Reading a mixed-charge protein surface, one side chain at a time

Some protein surfaces offer a binder one big greasy pocket. This one does not. The site on our target, a YjbQ family protein from Thermoprotei, is a patchwork: a helix carrying acidic, basic and oily side chains, strands with polar backbone to satisfy, and loops where an exposed phenylalanine sits near an aspartate. A binder has to bury the oily parts without stranding the charged ones, and pair each charge with its opposite.

The binder is a nanobody, a single antibody domain that grips with three loops. We follow it through a series of variants, each built on the parent, meaning the best design so far. All structures and binding outcomes here come from computation; nothing was measured in a lab.

Target sequence: MVTLITLESCGKGVYDITPRILEIVEKSGKNDGVVVVSSLSPLTAIITIEYESRLLGDLLKLIDELPVKDPYLQISLFPRSIALPLVNGDLELGSFQQVALLDLNADKGERKVGVTIL
Starting nanobody: QVQLVESGGGLVQPGGRLRLSCAASGFSLKFFKVQWYRQSPGTERELVAAISSNGRKTDYGDSVKGRFTISRDNAKTTVYLEMNSLKPEDTATYYCSAHELEDTYWGRGTQVTVSS

Structure prediction before any mutation:
């Protein structure tokens, strides 16, 4: 029911997981429904964003400039899970948006994401 | 093993046309957004066009809008850049790219030269 994505994080950053989600959707054989994407690791969140270097840099800078420096509080501002329509085998995202893992961990290491297709 | 390969470049006269291709070897481009960039010597890479993984969304740089068309085939293993009304300022090496996680994959590029 829930399929796991395991990825190696290089530390704080934004990681485009859309290709892996779409591969899971294809293997499921489902073309219509809802895909729920969930971060399963501490200090991580799921966002949709255009995966463009300037915008990603601005996002990380914005987080660094928050008045609160506790990363557990910072990450709480972002969703742990998102639900996306699946239509004709594809995710309904905004123009050029990708699904990404926002990772506020300073250390590199393994992160987990759950994909549930309803 | 895992490569992007551009092809279709060449020498054309102003007003001419070319069709560039981008294909992946060792993985499927099916699930990837693909972007075309170009670079002339001494300049930074310039985004030319982008296409979403499902092909429904496209975007173009201002200098090529209306003249270039990005597309992908139904198998989503090849992405094309159709270049019409070519100008000398379109002379550059053209690269396709795709990304996953924090990694960006590039090809070696294909040269396009527009001169009379």

Residues are counted straight along each chain, not by an antibody numbering scheme. In the starting model, the first loop sets Phe31 against the target's Pro19, Leu22, Glu23 and Glu26, while Lys30 pairs with Glu26. The second loop lies by the target's Asp90 and Phe96. In the third, Glu100 forms a salt bridge with the target's Arg20, His99 hydrogen-bonds to Asp16, and Leu101 joins Asp16 backbone to backbone.

1. Adding F32K/R56K/E102N to the binder should make binding tighter, according to the predictions, and this variant becomes the new parent. The three replacements fall in the first, second and third loops. Yet the contacts hardly change: residue 32 still rests on the target's Pro19, residue 56 stays at the margin near Asn88, and residue 102 still touches Tyr15. The contacts therefore don't explain the gain. One possibility is charge, since the binder loses an acid and gains a base opposite a site with several acids.

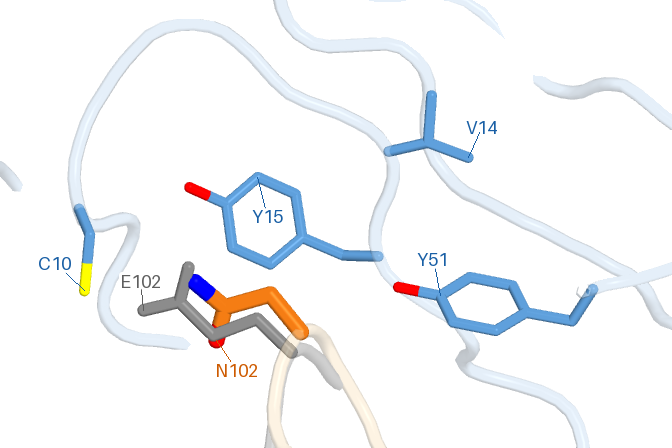
Close-up of E102N, with the old side chain in gray, the new one in orange and the target's Cys10, Val14, Tyr15 and Tyr51 in blue. Each close-up shows one of several predicted models, with close polar atoms joined by dashes; the discussion ignores those that don't recur across predictions.

2. So, the F31L/L101W variant versus the parent: the variant is predicted to bind far more weakly, and the parent stays. In the parent, Phe31 covers the target's Pro19, Leu22, Glu23 and Glu26, while Leu101 touches Leu7 and Arg20 and uses its backbone to bond with Asp16 and Tyr51. With both replaced, the model settles on no trustworthy arrangement, so there are no new contacts to read. Tryptophan's bulk may be hard to fit at 101, but the two replacements can't be separated.

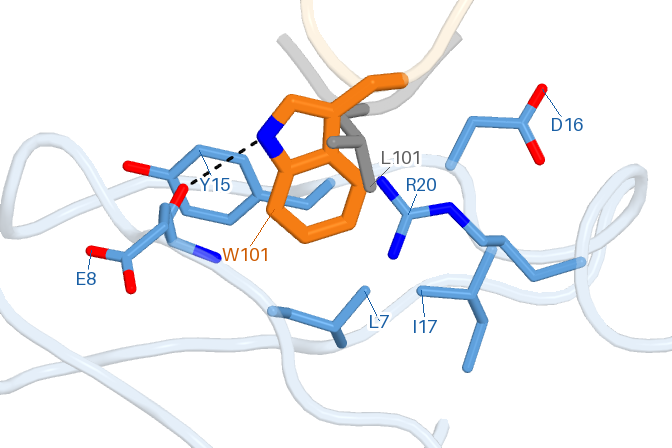
Close-up of L101W beside the target's Leu7, Glu8, Tyr15, Asp16, Ile17 and Arg20.

3. Picture the target bound by the K57W/E100L variant, which is predicted to associate much less readily than the parent. The parent is kept. Lys57, in the second loop, only grazes the target's Leu93, but Glu100 in the third loop touches Pro19 and forms a salt bridge with Arg20. The variant's placement is too uncertain to interpret. A likely factor is that leucine carries no charge to pair with Arg20.

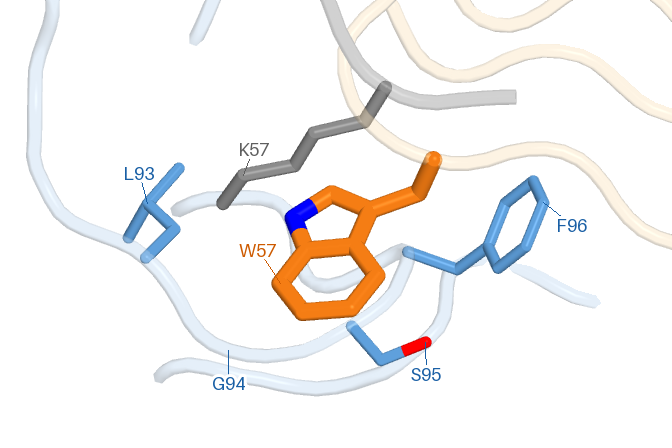
Close-up of K57W near the target's Leu93, Gly94, Ser95 and Phe96.

4. Binding was evaluated for N54K/L101K, which is predicted to hurt binding badly, so the parent carries on. Asn54 hydrogen-bonds to the target's Asp90; Lys54 instead bonds to the backbone of Gly89 and touches Leu22 and Asp90. Lys101 keeps its backbone bond to Tyr51 but loses the backbone pairing with Asp16. The whole binder shifts, and contacts with Pro19 and Glu26 disappear, despite a new salt bridge from Lys33 to the target's Glu50. Putting a charged chain where leucine met Leu7 probably costs something.

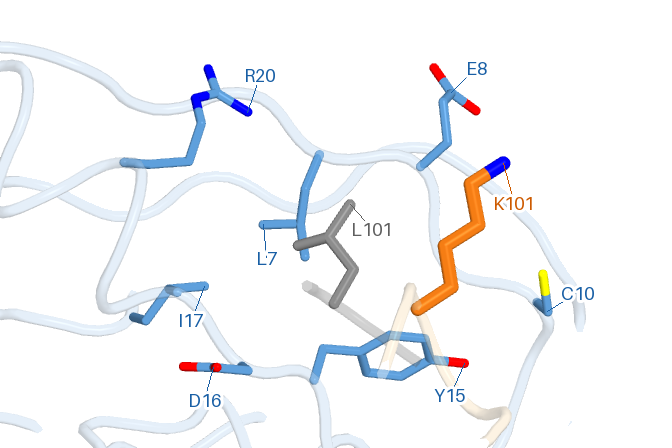
Close-up of L101K with the target's Leu7, Glu8, Cys10, Tyr15, Asp16, Ile17 and Arg20.

5. It is D59N/L101I that is being evaluated, and the resulting binder is predicted to be a far looser binder of the target than the parent, which remains in place. Residue 59, at the end of the second loop, touches the target's Phe96 before and after. Ile101 keeps the pairing with Asp16 and adds contact with Ile17, but the backbone bond to Tyr51 is gone. That lost bond may contribute, though it seems a small change for so large a drop.

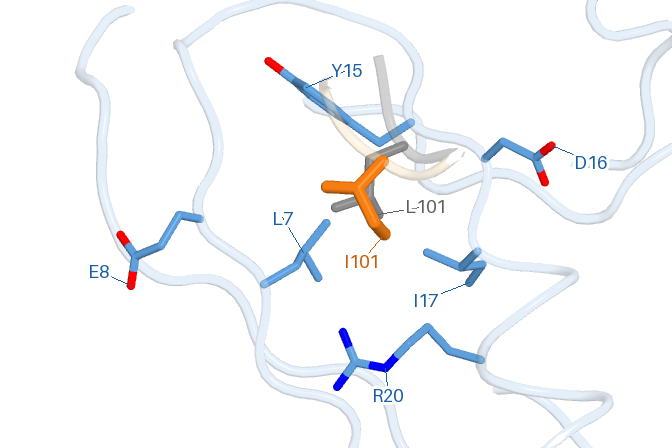
Close-up of L101I against the target's Leu7, Glu8, Tyr15, Asp16, Ile17 and Arg20.

6. When K33Y/H99L is introduced into the parent, predicted binding to the target declines sharply, and the parent is retained. Tyr33 looks productive by itself, bonding to the target's Glu50 and touching Tyr51, Phe96 and Gln98. His99, however, had hydrogen bonds to Asp16 and to the backbone of Tyr51, and Leu99 merely touches Tyr51 and Glu52. The binder also shifts, losing contacts with Pro19 and Glu26. A plausible reason is that leucine's side chain cannot hydrogen-bond to Asp16.

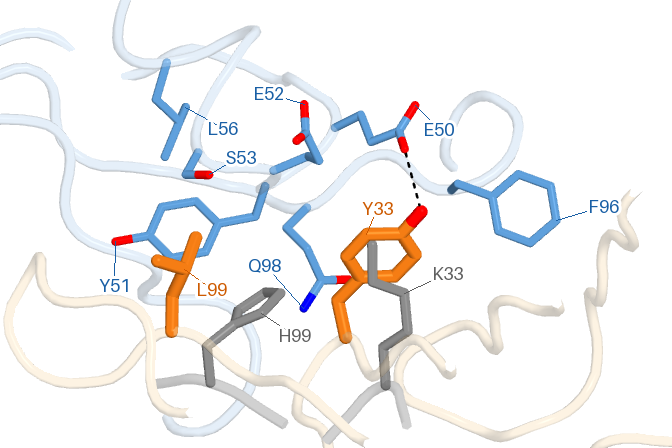
Close-up of K33Y and H99L, with the target's Glu50, Tyr51, Glu52, Ser53, Leu56, Phe96 and Gln98.

7. Adding I51F/D59E to the binder should make binding weaker, the model predicts, and the parent is unchanged. Residue 51, in the second loop, makes no lasting contact with the target in either form. Glu59 still touches the target's Phe96 but now lies close to Glu50, another acid, and that repulsion may be part of the cost. Elsewhere, Ser53 gains a bond to Gln98 and Lys56 reaches Asp90, while Glu100 leaves Pro19.

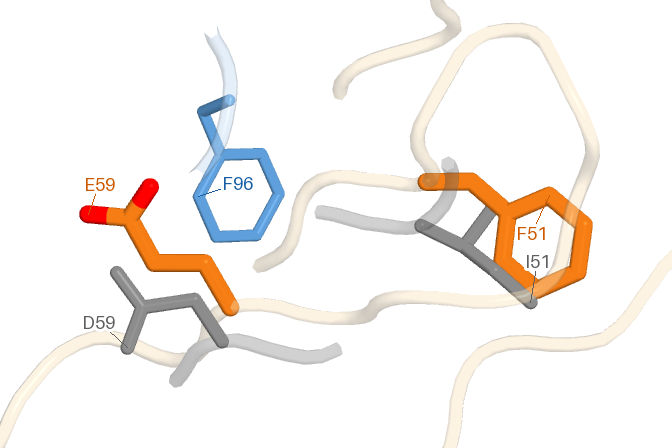
Close-up of D59E and I51F around the target's Phe96.

8. So, the F31V/D59N variant versus the parent: the variant is predicted to bind far more weakly. The parent goes forward again. Phe31 spreads over the target's Pro19, Leu22, Glu23 and Glu26, whereas Asp59 touches only Phe96. No dependable placement emerges for the variant, so its contacts can't be compared. Valine is much smaller than phenylalanine and has no aromatic ring, which probably leaves the helix less well covered.

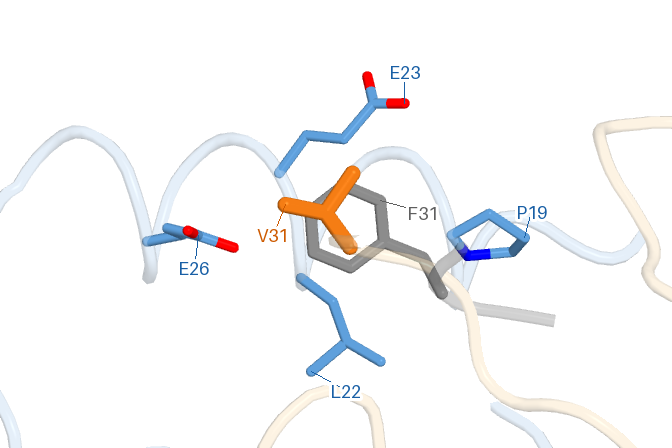
Close-up of F31V over the target's Pro19, Leu22, Glu23 and Glu26.

9. Picture the target bound by the K33E/K57N variant, which is predicted to associate more readily than the parent and so takes its place. Lys33 touches the target's Phe96; Glu33 touches both Phe96 and Gln98. Lys57 had little to do, while Asn57 hydrogen-bonds to Ser95 and meets Phe96. Lys56 also forms a salt bridge with Asp90, and His99 sits closer to Asp16. The added polar pairings plausibly help, but which replacement matters more is unresolved.

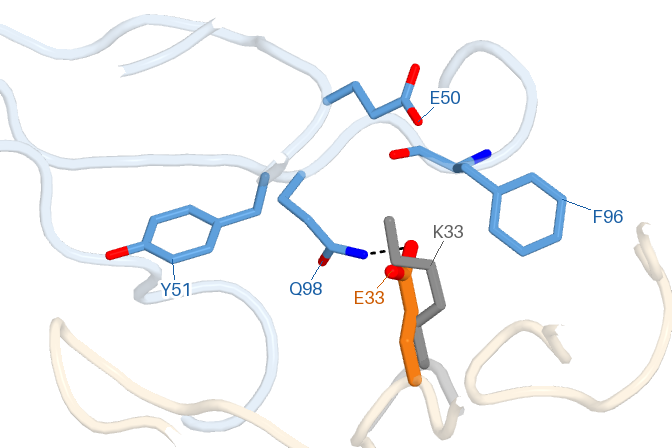
Close-up of K33E near the target's Glu50, Tyr51, Phe96 and Gln98.

10. Binding was evaluated for F31I/N54D/H99N, which is predicted to hurt binding severely, leaving the parent as it was. All three positions work in the parent: Phe31 on the target's helix, Asn54 in a hydrogen bond with Asp90, and His99 bonded to Asp16 and touching Tyr51. The variant yields no reliable arrangement. One likely problem is Asp54, which would bring a negative charge up to the target's Asp90, though the other two replacements may be just as costly.

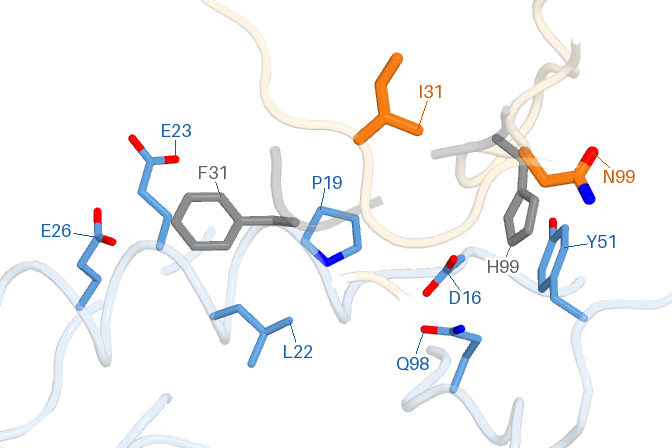
Close-up of F31I and H99N, laid onto the earlier design's pose, with the target's Asp16, Pro19, Leu22, Glu23, Glu26, Tyr51 and Gln98.

11. It is K30E/L101Y that is being evaluated, and the resulting binder is predicted to be a much looser binder of the target than the parent, which is kept. Tyr101 gains contacts with the target's Leu7, Ile17 and Arg20, including a hydrogen bond to Arg20, and keeps its backbone bonds. But Lys30 had a salt bridge with Glu26, and Glu30 faces that acid with the same charge. Glu100 also loses its salt bridge with Arg20. The charge clash is the plainest candidate.

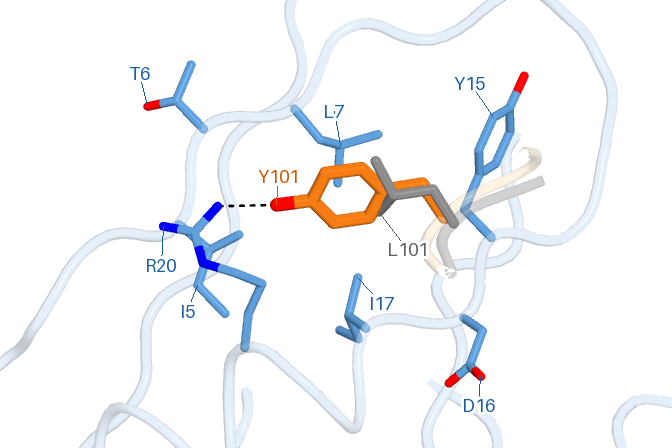
Close-up of L101Y among the target's Ile5, Thr6, Leu7, Tyr15, Asp16, Ile17 and Arg20.

12. When S52T/L101F is introduced into the parent, predicted binding to the target holds about steady, so the parent is not replaced. Ser52, in the second loop, has only glancing contact with the target's Phe96, and Thr52 rests against it properly. Phe101 touches Leu7, Ile17 and Arg20 while keeping the backbone bonds to Asp16 and Tyr51. The extra contacts bring no predicted benefit, and nothing in them says why.

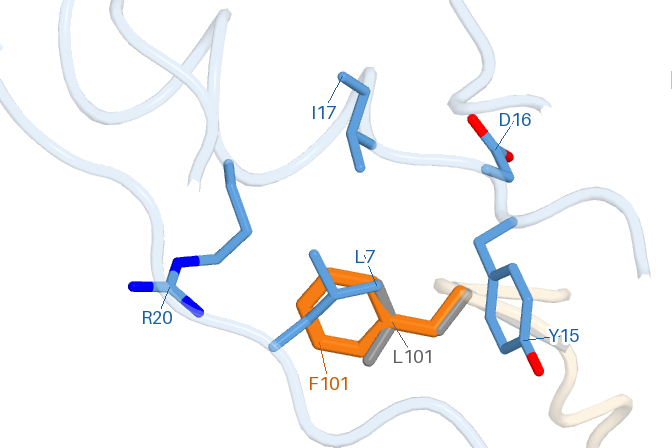
Close-up of L101F with the target's Leu7, Tyr15, Asp16, Ile17 and Arg20.

13. Adding F31Y/L101F to the binder should make binding weaker, on the model's prediction, and the parent stands. On paper nothing is lost: Tyr31 keeps all of Phe31's contacts and adds a hydrogen bond to the target's Glu26, while Phe101 touches Ile5, Leu7, Ile17 and Arg20 with its backbone bonds intact. The contacts don't account for the decline. Tyrosine's polar hydroxyl may carry a cost in this partly oily spot.

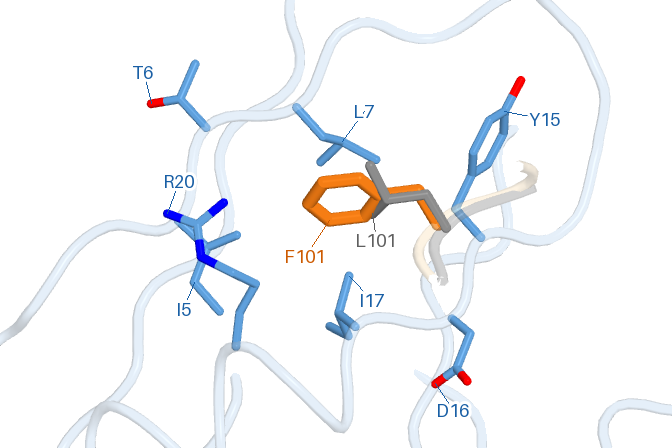
Close-up of L101F beside the target's Ile5, Thr6, Leu7, Tyr15, Asp16, Ile17 and Arg20.

14. So, the F31Y/E33K/L101M variant versus the parent: the variant is predicted to bind far more weakly, and the parent continues. Tyr31 again gains its bond to the target's Glu26, and Met101 touches Leu7, Ile17 and Arg20 with both backbone bonds preserved. Lys33, the starting residue restored, touches Phe96 but no longer Gln98. Asn54 also loses its hydrogen bond to Asp90. Those lost polar contacts may matter, but no single replacement can be blamed.

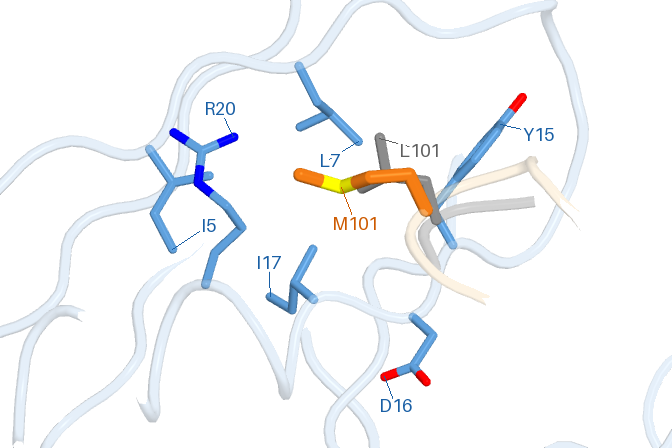
Close-up of L101M near the target's Ile5, Leu7, Tyr15, Asp16, Ile17 and Arg20.

15. Picture the target bound by the F31Y/K32R/E100R variant, which is predicted to associate far less readily than the parent, so the parent holds its place. Tyr31 and Arg32 preserve the older contacts with the target's helix. Arg100 does not: Glu100's salt bridge with Arg20 and its contact with Pro19 both vanish. His99 leaves Asp16 for the backbone of Tyr51, and Asn54 lets go of Asp90. Setting arginine opposite arginine, like charge against like, probably explains part of the loss.

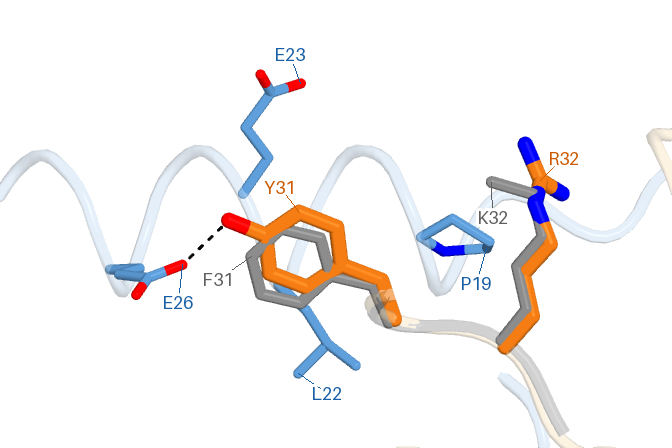
Close-up of F31Y and K32R over the target's Pro19, Leu22, Glu23 and Glu26.

16. Binding was evaluated for I51N/E100S/N102D, which is predicted to hurt binding greatly; the parent is retained. Ile51 barely reaches the target's Phe96, and Asn102 touches Tyr15, but Glu100 holds the salt bridge with Arg20. The variant gives no placement firm enough to read. Serine is uncharged and cannot replace that salt bridge, a likely contributor among three simultaneous replacements.

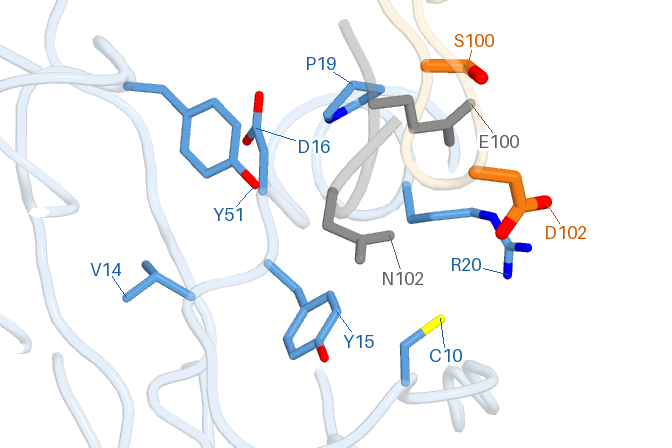
Close-up of E100S and N102D, with the target's Cys10, Val14, Tyr15, Asp16, Pro19, Arg20 and Tyr51.

17. It is F31V/N57G that is being evaluated, and the resulting binder is predicted to be a far looser binder of the target than the parent, which is carried forward. Phe31 covers the target's Pro19, Leu22, Glu23 and Glu26; Asn57 bonds to Ser95 and touches Phe96. Again there is no trustworthy arrangement to inspect. Both replacements remove side-chain bulk, and glycine has no side chain with which to hydrogen-bond, so both may contribute.

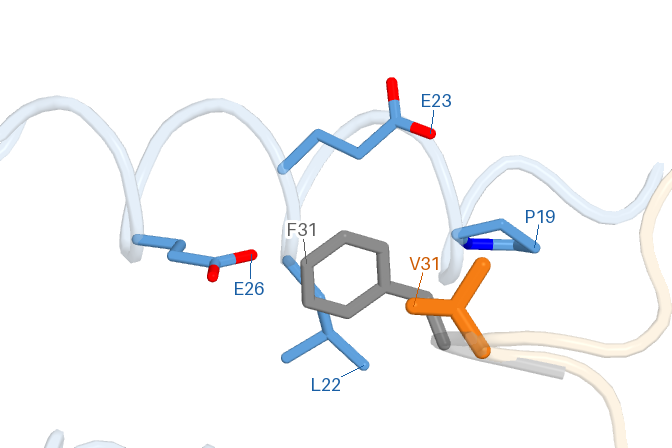
Close-up of F31V at the target's Pro19, Leu22, Glu23 and Glu26.

18. When S52T/D59L is introduced into the parent, predicted binding to the target improves, and the variant becomes the new parent. Both replacements are in the second loop and both rest against the target's Phe96: Thr52 more fully than Ser52, and Leu59 where Asp59 had been. Leu101 also gains contact with Tyr15, while Asn57 moves off Phe96. An oily leucine suits an aromatic neighbor better than a charged aspartate does, which may explain the gain, though the two replacements are not separated.

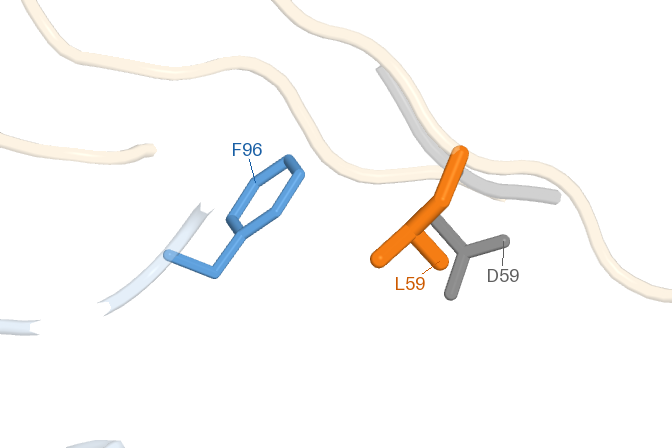
Close-up of D59L against the target's Phe96.

That last parent is the best design overall. It differs from the starting nanobody by F32K, K33E, S52T, R56K, K57N, D59L and E102N, and is predicted to bind far more tightly than the start.

Final nanobody: QVQLVESGGGLVQPGGRLRLSCAASGFSLKFKEVQWYRQSPGTERELVAAITSNGKNTLYGDSVKGRFTISRDNAKTTVYLEMNSLKPEDTATYYCSAHELNDTYWGRGTQVTVSS

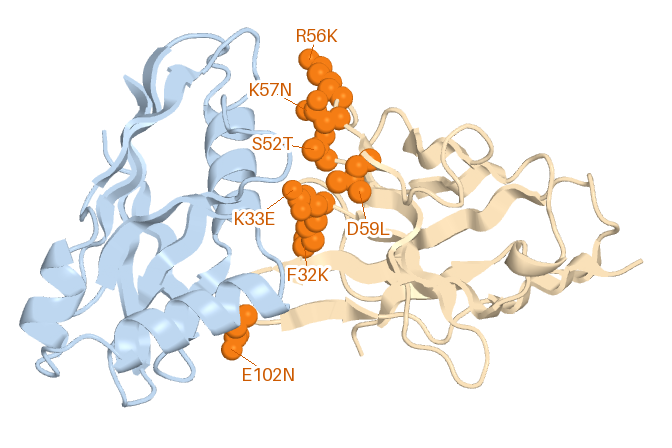
The whole final complex, with the target in pale blue, the binder in pale orange, and the side chains that differ from the start as orange spheres.

What does this target want from a binder? The predictions favor matching each part of the patchwork with its own chemistry.

Against the helix, they favor phenylalanine at 31. Every variant with leucine, isoleucine or valine there fares far worse, and tyrosine appears only in weaker variants despite an extra hydrogen bond, though always alongside other replacements. Next to it, a positive Lys30 suits the target's Glu26, and a negative Glu100 suits Arg20. Variants that reverse either charge, or neutralize Glu100, all lose heavily.

In the third loop, His99 serves Asp16, and Leu101 combines a modest oily side chain with backbone bonds to Asp16 and Tyr51. Larger side chains at 101 can add contacts without adding predicted strength; phenylalanine at best breaks even. Asn102 is the favored choice beside Tyr15.

In the second loop, Asn54 and Lys56 both engage Asp90, so an acid at 54 is best avoided. Around Phe96, Thr52 and Leu59 are favored, with Glu33 nearby bonding to Gln98. Asn57 arrived with a gain, but its contacts thin out in the final model, so its role is less certain.

The broader lesson is to count partners, not just contacts. Several variants touch more of the target and are still predicted to bind no better, or worse. Because most replacements were tried together, treat each single-position preference as a lead to test alone.